# Fitting an antibody to an acidic loop on MyoB light chain

How do you grip a loop crowded with aspartates, with a histidine and a tyrosine among them and a helix alongside? Carboxylates are costly to pull out of water, while rings offer surface to pack against. That is the problem posed by this site on MyoB light chain from Dictyostelia, and the binder is an antibody Fv. All structures and binding effects here are model predictions, and experiments might show something different.

Target sequence: MSDEKSQLIEAFYNFDHDYDGFVSVEEFRGILRDGLPMPEPEIQEFLAAADPNNTGFIDYKAFAAMLYSVDES

Starting antibody: VH: QVQLQESGPGLVKPSETLSLTCTVSGGSISSSSYSWGWIRQPPGKGLEWIGSISSKGYPVYNPSLKSRVTISVDTSKNQFSLKMNSMTAADTAVYYCARLGRPPEYEPDLRRVGYFGYWGQGTLVTVSS VL: QSALTQPPSVSGAPGQRVAISCTGSSANIGADTDVHWYQQLPRTAPKLLIYGSSKRASGVPDRFSGSQSGTSASLVITGLQPEDEADYFCQSLDVNNRARVFGTGTKVTVL

Predicted structure:
Amino acid sequence: MSDEKSQLIEAFYNFDHDYDGFVSVEEFRGILRDGLPMPEPEIQEFLAAADPNNTGFIDYKAFAAMLYSVDES
Amino acid sequence: QVQLQESGPGLVKPSETLSLTCTVSGGSISSSSYSWGWIRQPPGKGLEWIGSISSKGYPVYNPSLKSRVTISVDTSKNQFSLKMNSMTAADTAVYYCARLGRPPEYEPDLRRVGYFGYWGQGTLVTVSS
Amino acid sequence: QSALTQPPSVSGAPGQRVAISCTGSSANIGADTDVHWYQQLPRTAPKLLIYGSSKRASGVPDRFSGSQSGTSASLVITGLQPEDEADYFCQSLDVNNRARVFGTGTKVTVL
Repeated sequence: MSDEKSQLIEAFYNFDHDYDGFVSVEEFRGILRDGLPMPEPEIQEFLAAADPNNTGFIDYKAFAAMLYSVDES
Repeated sequence: QVQLQESGPGLVKPSETLSLTCTVSGGSISSSSYSWGWIRQPPGKGLEWIGSISSKGYPVYNPSLKSRVTISVDTSKNQFSLKMNSMTAADTAVYYCARLGRPPEYEPDLRRVGYFGYWGQGTLVTVSS
Repeated sequence: QSALTQPPSVSGAPGQRVAISCTGSSANIGADTDVHWYQQLPRTAPKLLIYGSSKRASGVPDRFSGSQSGTSASLVITGLQPEDEADYFCQSLDVNNRARVFGTGTKVTVL
């Protein structure tokens, strides 16, 4: 498990206000833009994949697993 | 040590609004990373989560109750509250307030769900005509 | 409502082992969620017993243990004591509704 994956999950963890493994789209965008960083066009692509039903919330452990899935064996 | 105490009426008429308050002592709602929840238990039955609210005022509700529930926080009084409209006999229960917590630092073996580490004593609310 | 299913009751003699199952689905336990356990002594509030599926809360004896696999979880009490006679509830998250869900409850009787 990479340090980068764990650090990203920990960043989301700090914004999971209701302790259910989700963060708001606004917090998701902010963390990716400032923390990685990630350019806004790439963030939009990940938002479409991560919240396809427009719930307004992102399962951030699932997102981190998707982002770092290559070579996690 | 953090302590929680429910207060409010024990008897509510059908169709009226329940209003309960939880007073927190031994710790501060405004200076903590915890969330604050309401859970109920009909006599002789199981537990049902009603909702919770963060110290910053972000509420989340059980979808089955959301249309008639409001949870709020008053940091100046170190209290959080439950308001439930349109009460029926099915809402007769012991109502608990509780602190929703988790480890302050992320641990890889935690998956995603916080836990209710401290509970109030509970207050029985009877809905009767 | 997606309650977690528990046996209504289990019993054992002092010193014996009892196990309490908590059966969920792909929408909750099977969705990589934590499972927590609460002990409720008669006429008292629930008390946290196990969190994070297997970690004991402060002051909980090591004869209590929890585990999780697939869509289910288990609470095991070894060396059963008379003071363990209580109701036990599991709790997890329904990820589709972002709703905390409790198990149906299990009464442990010490014979």

H: and L: mark the antibody's heavy and light chains, each numbered sequentially. Residues without a prefix, including the histidine H17, belong to the target. Each mutant is compared with the reference, meaning the best design so far.

## The light chain and the center of the loop

L:R98Q, in CDR-L3, ranks worse than the starting design. The arginine forms salt bridges with D18 and D20 and lies against F22 and F57. With glutamine, the model finds no reliable binding arrangement, perhaps because a shorter, neutral side chain cannot compensate those acids.

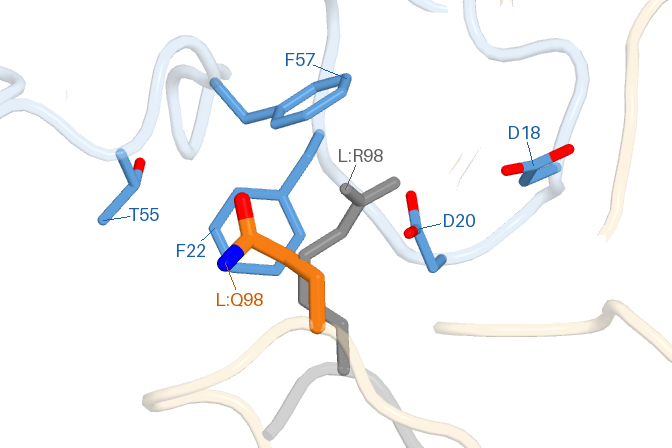
L:R98Q near D18, D20, F22 and F57, with the old side chain gray, the new one orange and target residues blue. Dashes in these pictures mark polar contacts in a single prediction; some don't hold up in repeat predictions, and the text doesn't count them.

L:R100M is less likely to bind, by the model. This arginine hydrogen-bonds to the backbone of D18 and Y19. Methionine is long and flexible too, but has no side-chain donors, which may explain why the complex becomes uncertain.

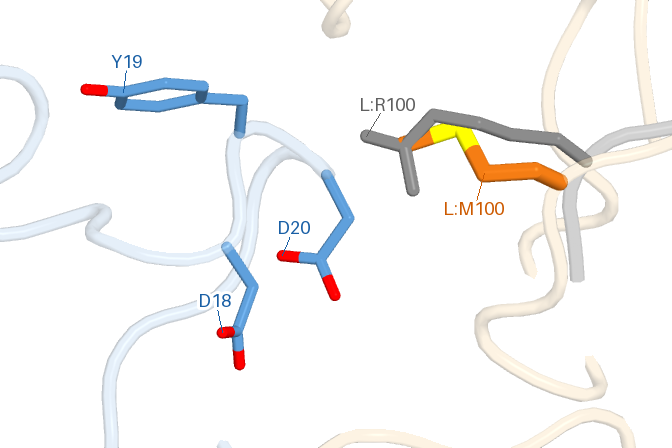
L:R100M beside D18, Y19 and D20.

Together, H:Y34W, H:G101F and H:G114V leave predicted binding essentially unchanged. Positions H:34 and H:114 give up their backbone hydrogen bonds with Y19, and neither new ring finds steady contact. H:V114 rests on D20 instead, while H:S35 trades its bond to the H17 backbone for one to D18. Gains and losses apparently balance, and the reference stays.

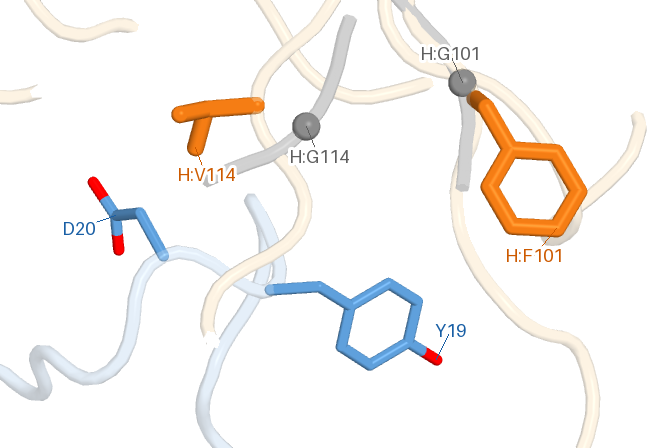
H:G114V and H:G101F near Y19 and D20, with the old binder laid onto the new pose.

L:R98L scores below the reference. Leucine might seem suited to F22 and F57, but it cannot pair with D18 and D20, and again no dependable pose emerges. Since polar and hydrophobic substitutes both fall short, arginine's charge and reach probably matter.

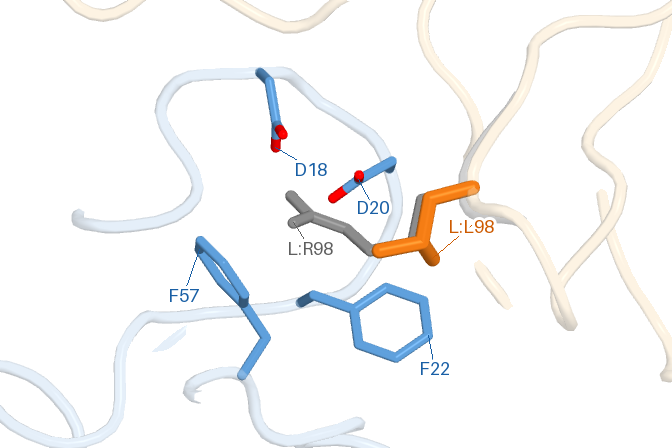
L:R98L near D18, D20, F22 and F57, with the mutant laid onto the earlier design's pose.

H:G101Y ranks about level and is not kept. Like the glycine, the CDR-H3 tyrosine only grazes Y19, so its ring adds little. L:R98 gains packing on D20, while backbone bonds from H:Y34 to Y19 and H:R112 to G21 disappear.

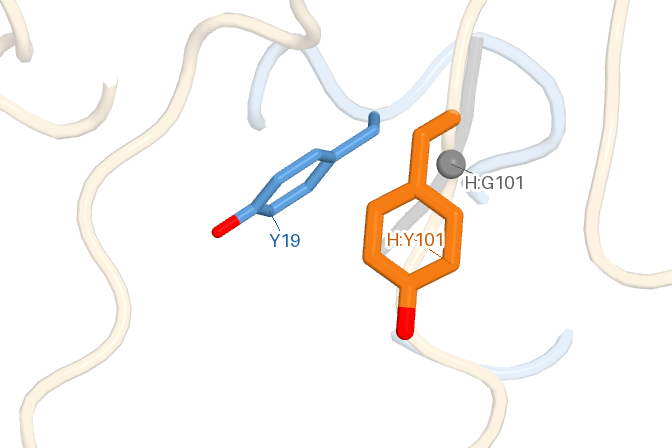
H:G101Y beside Y19.

## The helix and the flanks of the loop

With H:Y106P, predicted binding is improved, and this mutant becomes the reference. The CDR-H3 tyrosine lies across I9, E10 and Y13 on the helix, whereas proline covers E10 and Y13. Hydrogen bonds from H:R102 to Y13 and H:L110 to K61 go, but H:P103 settles on Y13, H:S35 on Y19 and H:K56 on H17. Proline may restrain CDR-H3 in a shape that seats its neighbors better.

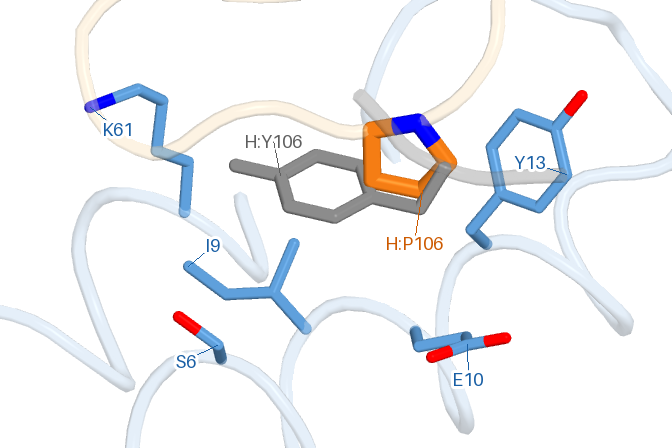
H:Y106P against I9, E10 and Y13.

H:S35P, in CDR-H1, ranks worse. Serine hydrogen-bonds to the H17 backbone and touches Y19. Proline packs against D18 and Y19 but cannot donate that bond, and the H:Y34 backbone bond to Y19 also goes. In these surroundings, the trade seems unfavorable.

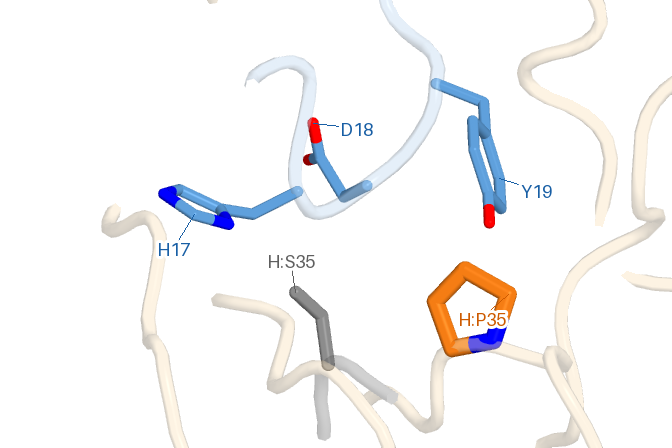
H:S35P beside H17, D18 and Y19.

The combination of H:V60K, H:R111E and L:R100N reduces predicted binding. Lysine keeps valine's contact with D18 and adds a salt bridge to D20. However, H:R111 pairs with D59 in this reference, which glutamate cannot do, and L:N100 loses the arginine's hold on the D18 and Y19 backbone. Either loss could be responsible, the latter echoing L:R100M.

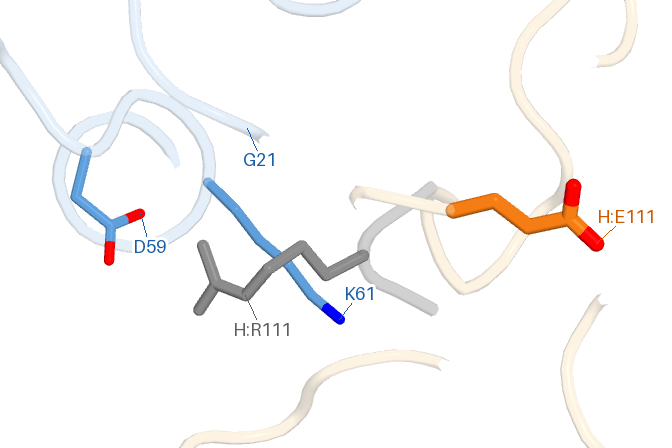
H:R111E near G21, D59 and K61.

L:L93E scores below the reference. The CDR-L3 leucine sits against D20, and glutamate keeps that contact while bringing negative charge up to the aspartate. Repulsion is the likely cost.

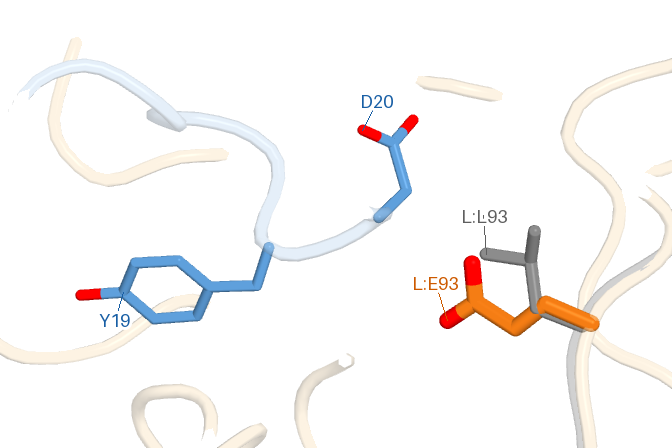
L:L93E beside Y19 and D20.

The mutant carrying H:P104E, H:E105K and H:V113I is more likely to bind, by the model, and takes over as the reference. The first two positions only brush Y13 before and after, and isoleucine rests on D20 as valine does. Around them, H:R102 regains its bond to the Y13 backbone, H:P106 reaches I9 and H:R111 meets G21, though H:P103 loses packing. This suggests CDR-H3 settles differently, but no single replacement can be credited.

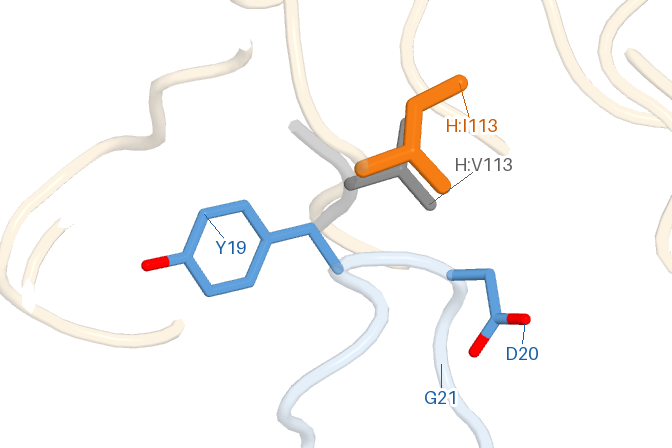
H:V113I near Y19, D20 and G21.

## CDR-H1, CDR-H3 and the rim of the site

H:S33N scores about the same, so serine stays. Both residues bond to Y19 through their backbone, which plausibly makes the side chain matter little. Elsewhere, H:K56 gains a salt bridge with E27 and H:S32 loses its backbone bond to Y19.

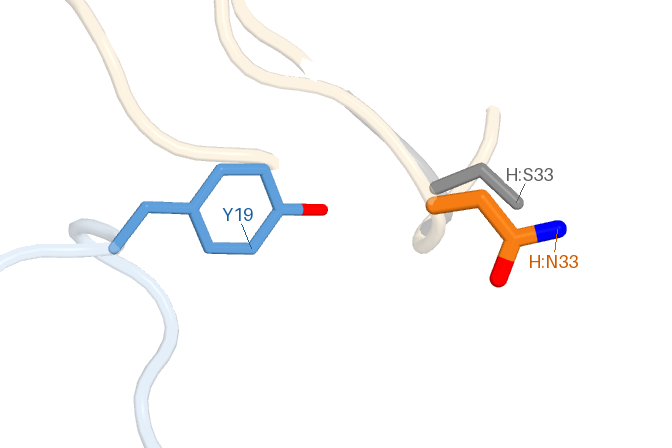
H:S33N beside Y19.

Predicted binding is reduced by H:L110R. Leucine and arginine alike make only marginal contact with K61. H:K105 gains a salt bridge to E10, but H:R102 moves its hydrogen bond from Y13 to N14, H:P106 leaves E10 and H:R111 comes off G21. A disturbed CDR-H3 fit could be the cause, as could added positive charge near a lysine.

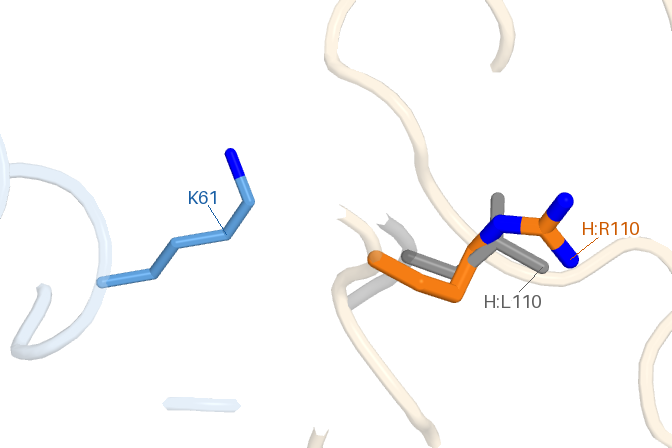
H:L110R near K61.

H:S35P, H:Y58Q and H:G101D together rank better and are carried forward. Proline again swaps the H17 hydrogen bond for packing on D18 and Y19. Positions H:58 and H:101 remain at the fringes of D18 and Y19, respectively. H:S33 gains a further hydrogen bond to Y19 as H:S32 and H:Y34 lose theirs. The same proline scores lower alone on an earlier reference, so context evidently matters, although the contacts do not reveal how.

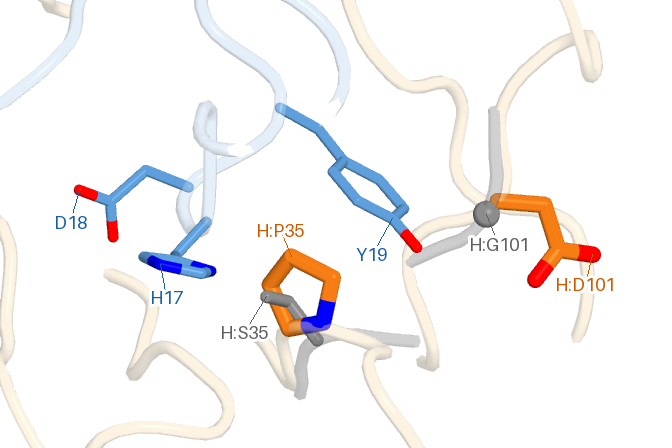
H:S35P and H:G101D near H17, D18 and Y19.

Combining H:D101N, H:P106L and H:R111K makes no clear difference to the ranking, and the reference stands. Asparagine stays peripheral to Y19, and leucine covers I9, E10 and Y13 just as proline does. Lysine loses the arginine's contact with G21 and its salt bridge to D59, while H:L110 gains packing on K61. That salt bridge therefore looks dispensable, at least in this combination.

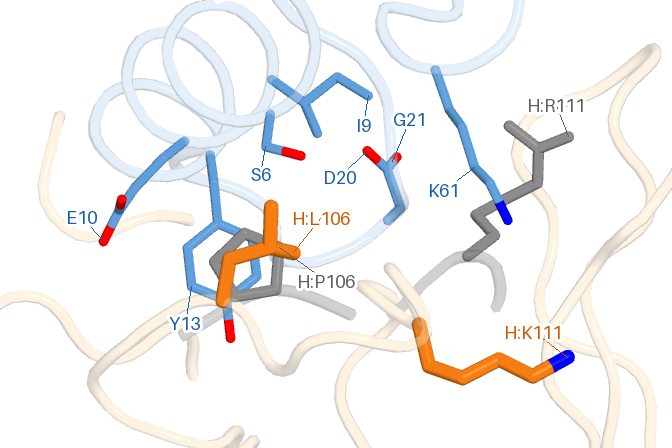
H:P106L and H:R111K near I9, E10, Y13, G21 and K61.

H:S32D, H:P35S and H:Q58Y jointly score below the reference. Position H:32 goes from no steady contact to a backbone bond with Y19, serine recovers its bond to H17, and tyrosine, like glutamine, hardly reaches D18. Meanwhile H:S33 loses its extra bond to Y19, H:R102 its bond to Y13, and H:P106 its contact with E10. Those losses may outweigh the gains, but the two reversions cannot be separated from the new aspartate.

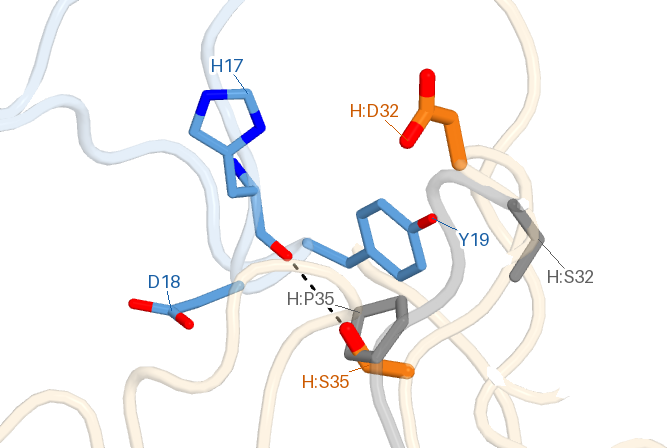
H:P35S and H:S32D near H17, D18 and Y19.

## The whole interface

The best design overall carries H:S35P, H:Y58Q, H:G101D, H:P104E, H:E105K, H:Y106P and H:V113I. It ranks far better than the start, and its predicted interface is confident.

Final antibody: VH: QVQLQESGPGLVKPSETLSLTCTVSGGSISSSSYPWGWIRQPPGKGLEWIGSISSKGQPVYNPSLKSRVTISVDTSKNQFSLKMNSMTAADTAVYYCARLDRPEKPEPDLRRIGYFGYWGQGTLVTVSS VL: QSALTQPPSVSGAPGQRVAISCTGSSANIGADTDVHWYQQLPRTAPKLLIYGSSKRASGVPDRFSGSQSGTSASLVITGLQPEDEADYFCQSLDVNNRARVFGTGTKVTVL

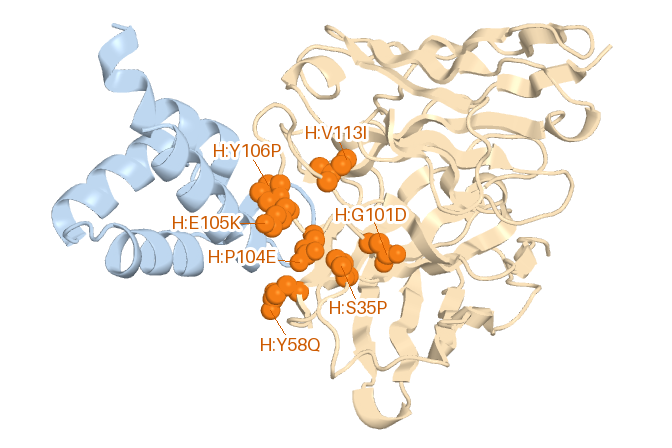
The final complex, with the target pale blue, the binder pale orange and side chains that differ from the start as orange spheres.

At the acidic loop, the predictions favor arginine at L:98 to pair with D18 and D20, and arginine at L:100 to hydrogen-bond to the D18 and Y19 backbone. Uncharged aliphatic side chains at L:93 and H:113 suit the surface of D20. Y19 is held by H:S33, H:Y34, H:R102 and the H:G114 backbone, with proline at H:35 favored only in the right company.

On the helix, the predictions favor proline over tyrosine at H:106, with leucine tolerated in combination, while H:R102 and H:P103 bond to Y13. Extra aromatic bulk at H:101 brings no predicted gain. The changes to avoid are removing either light-chain arginine, placing an acid at L:93 against D20, and putting arginine at H:110 near K61.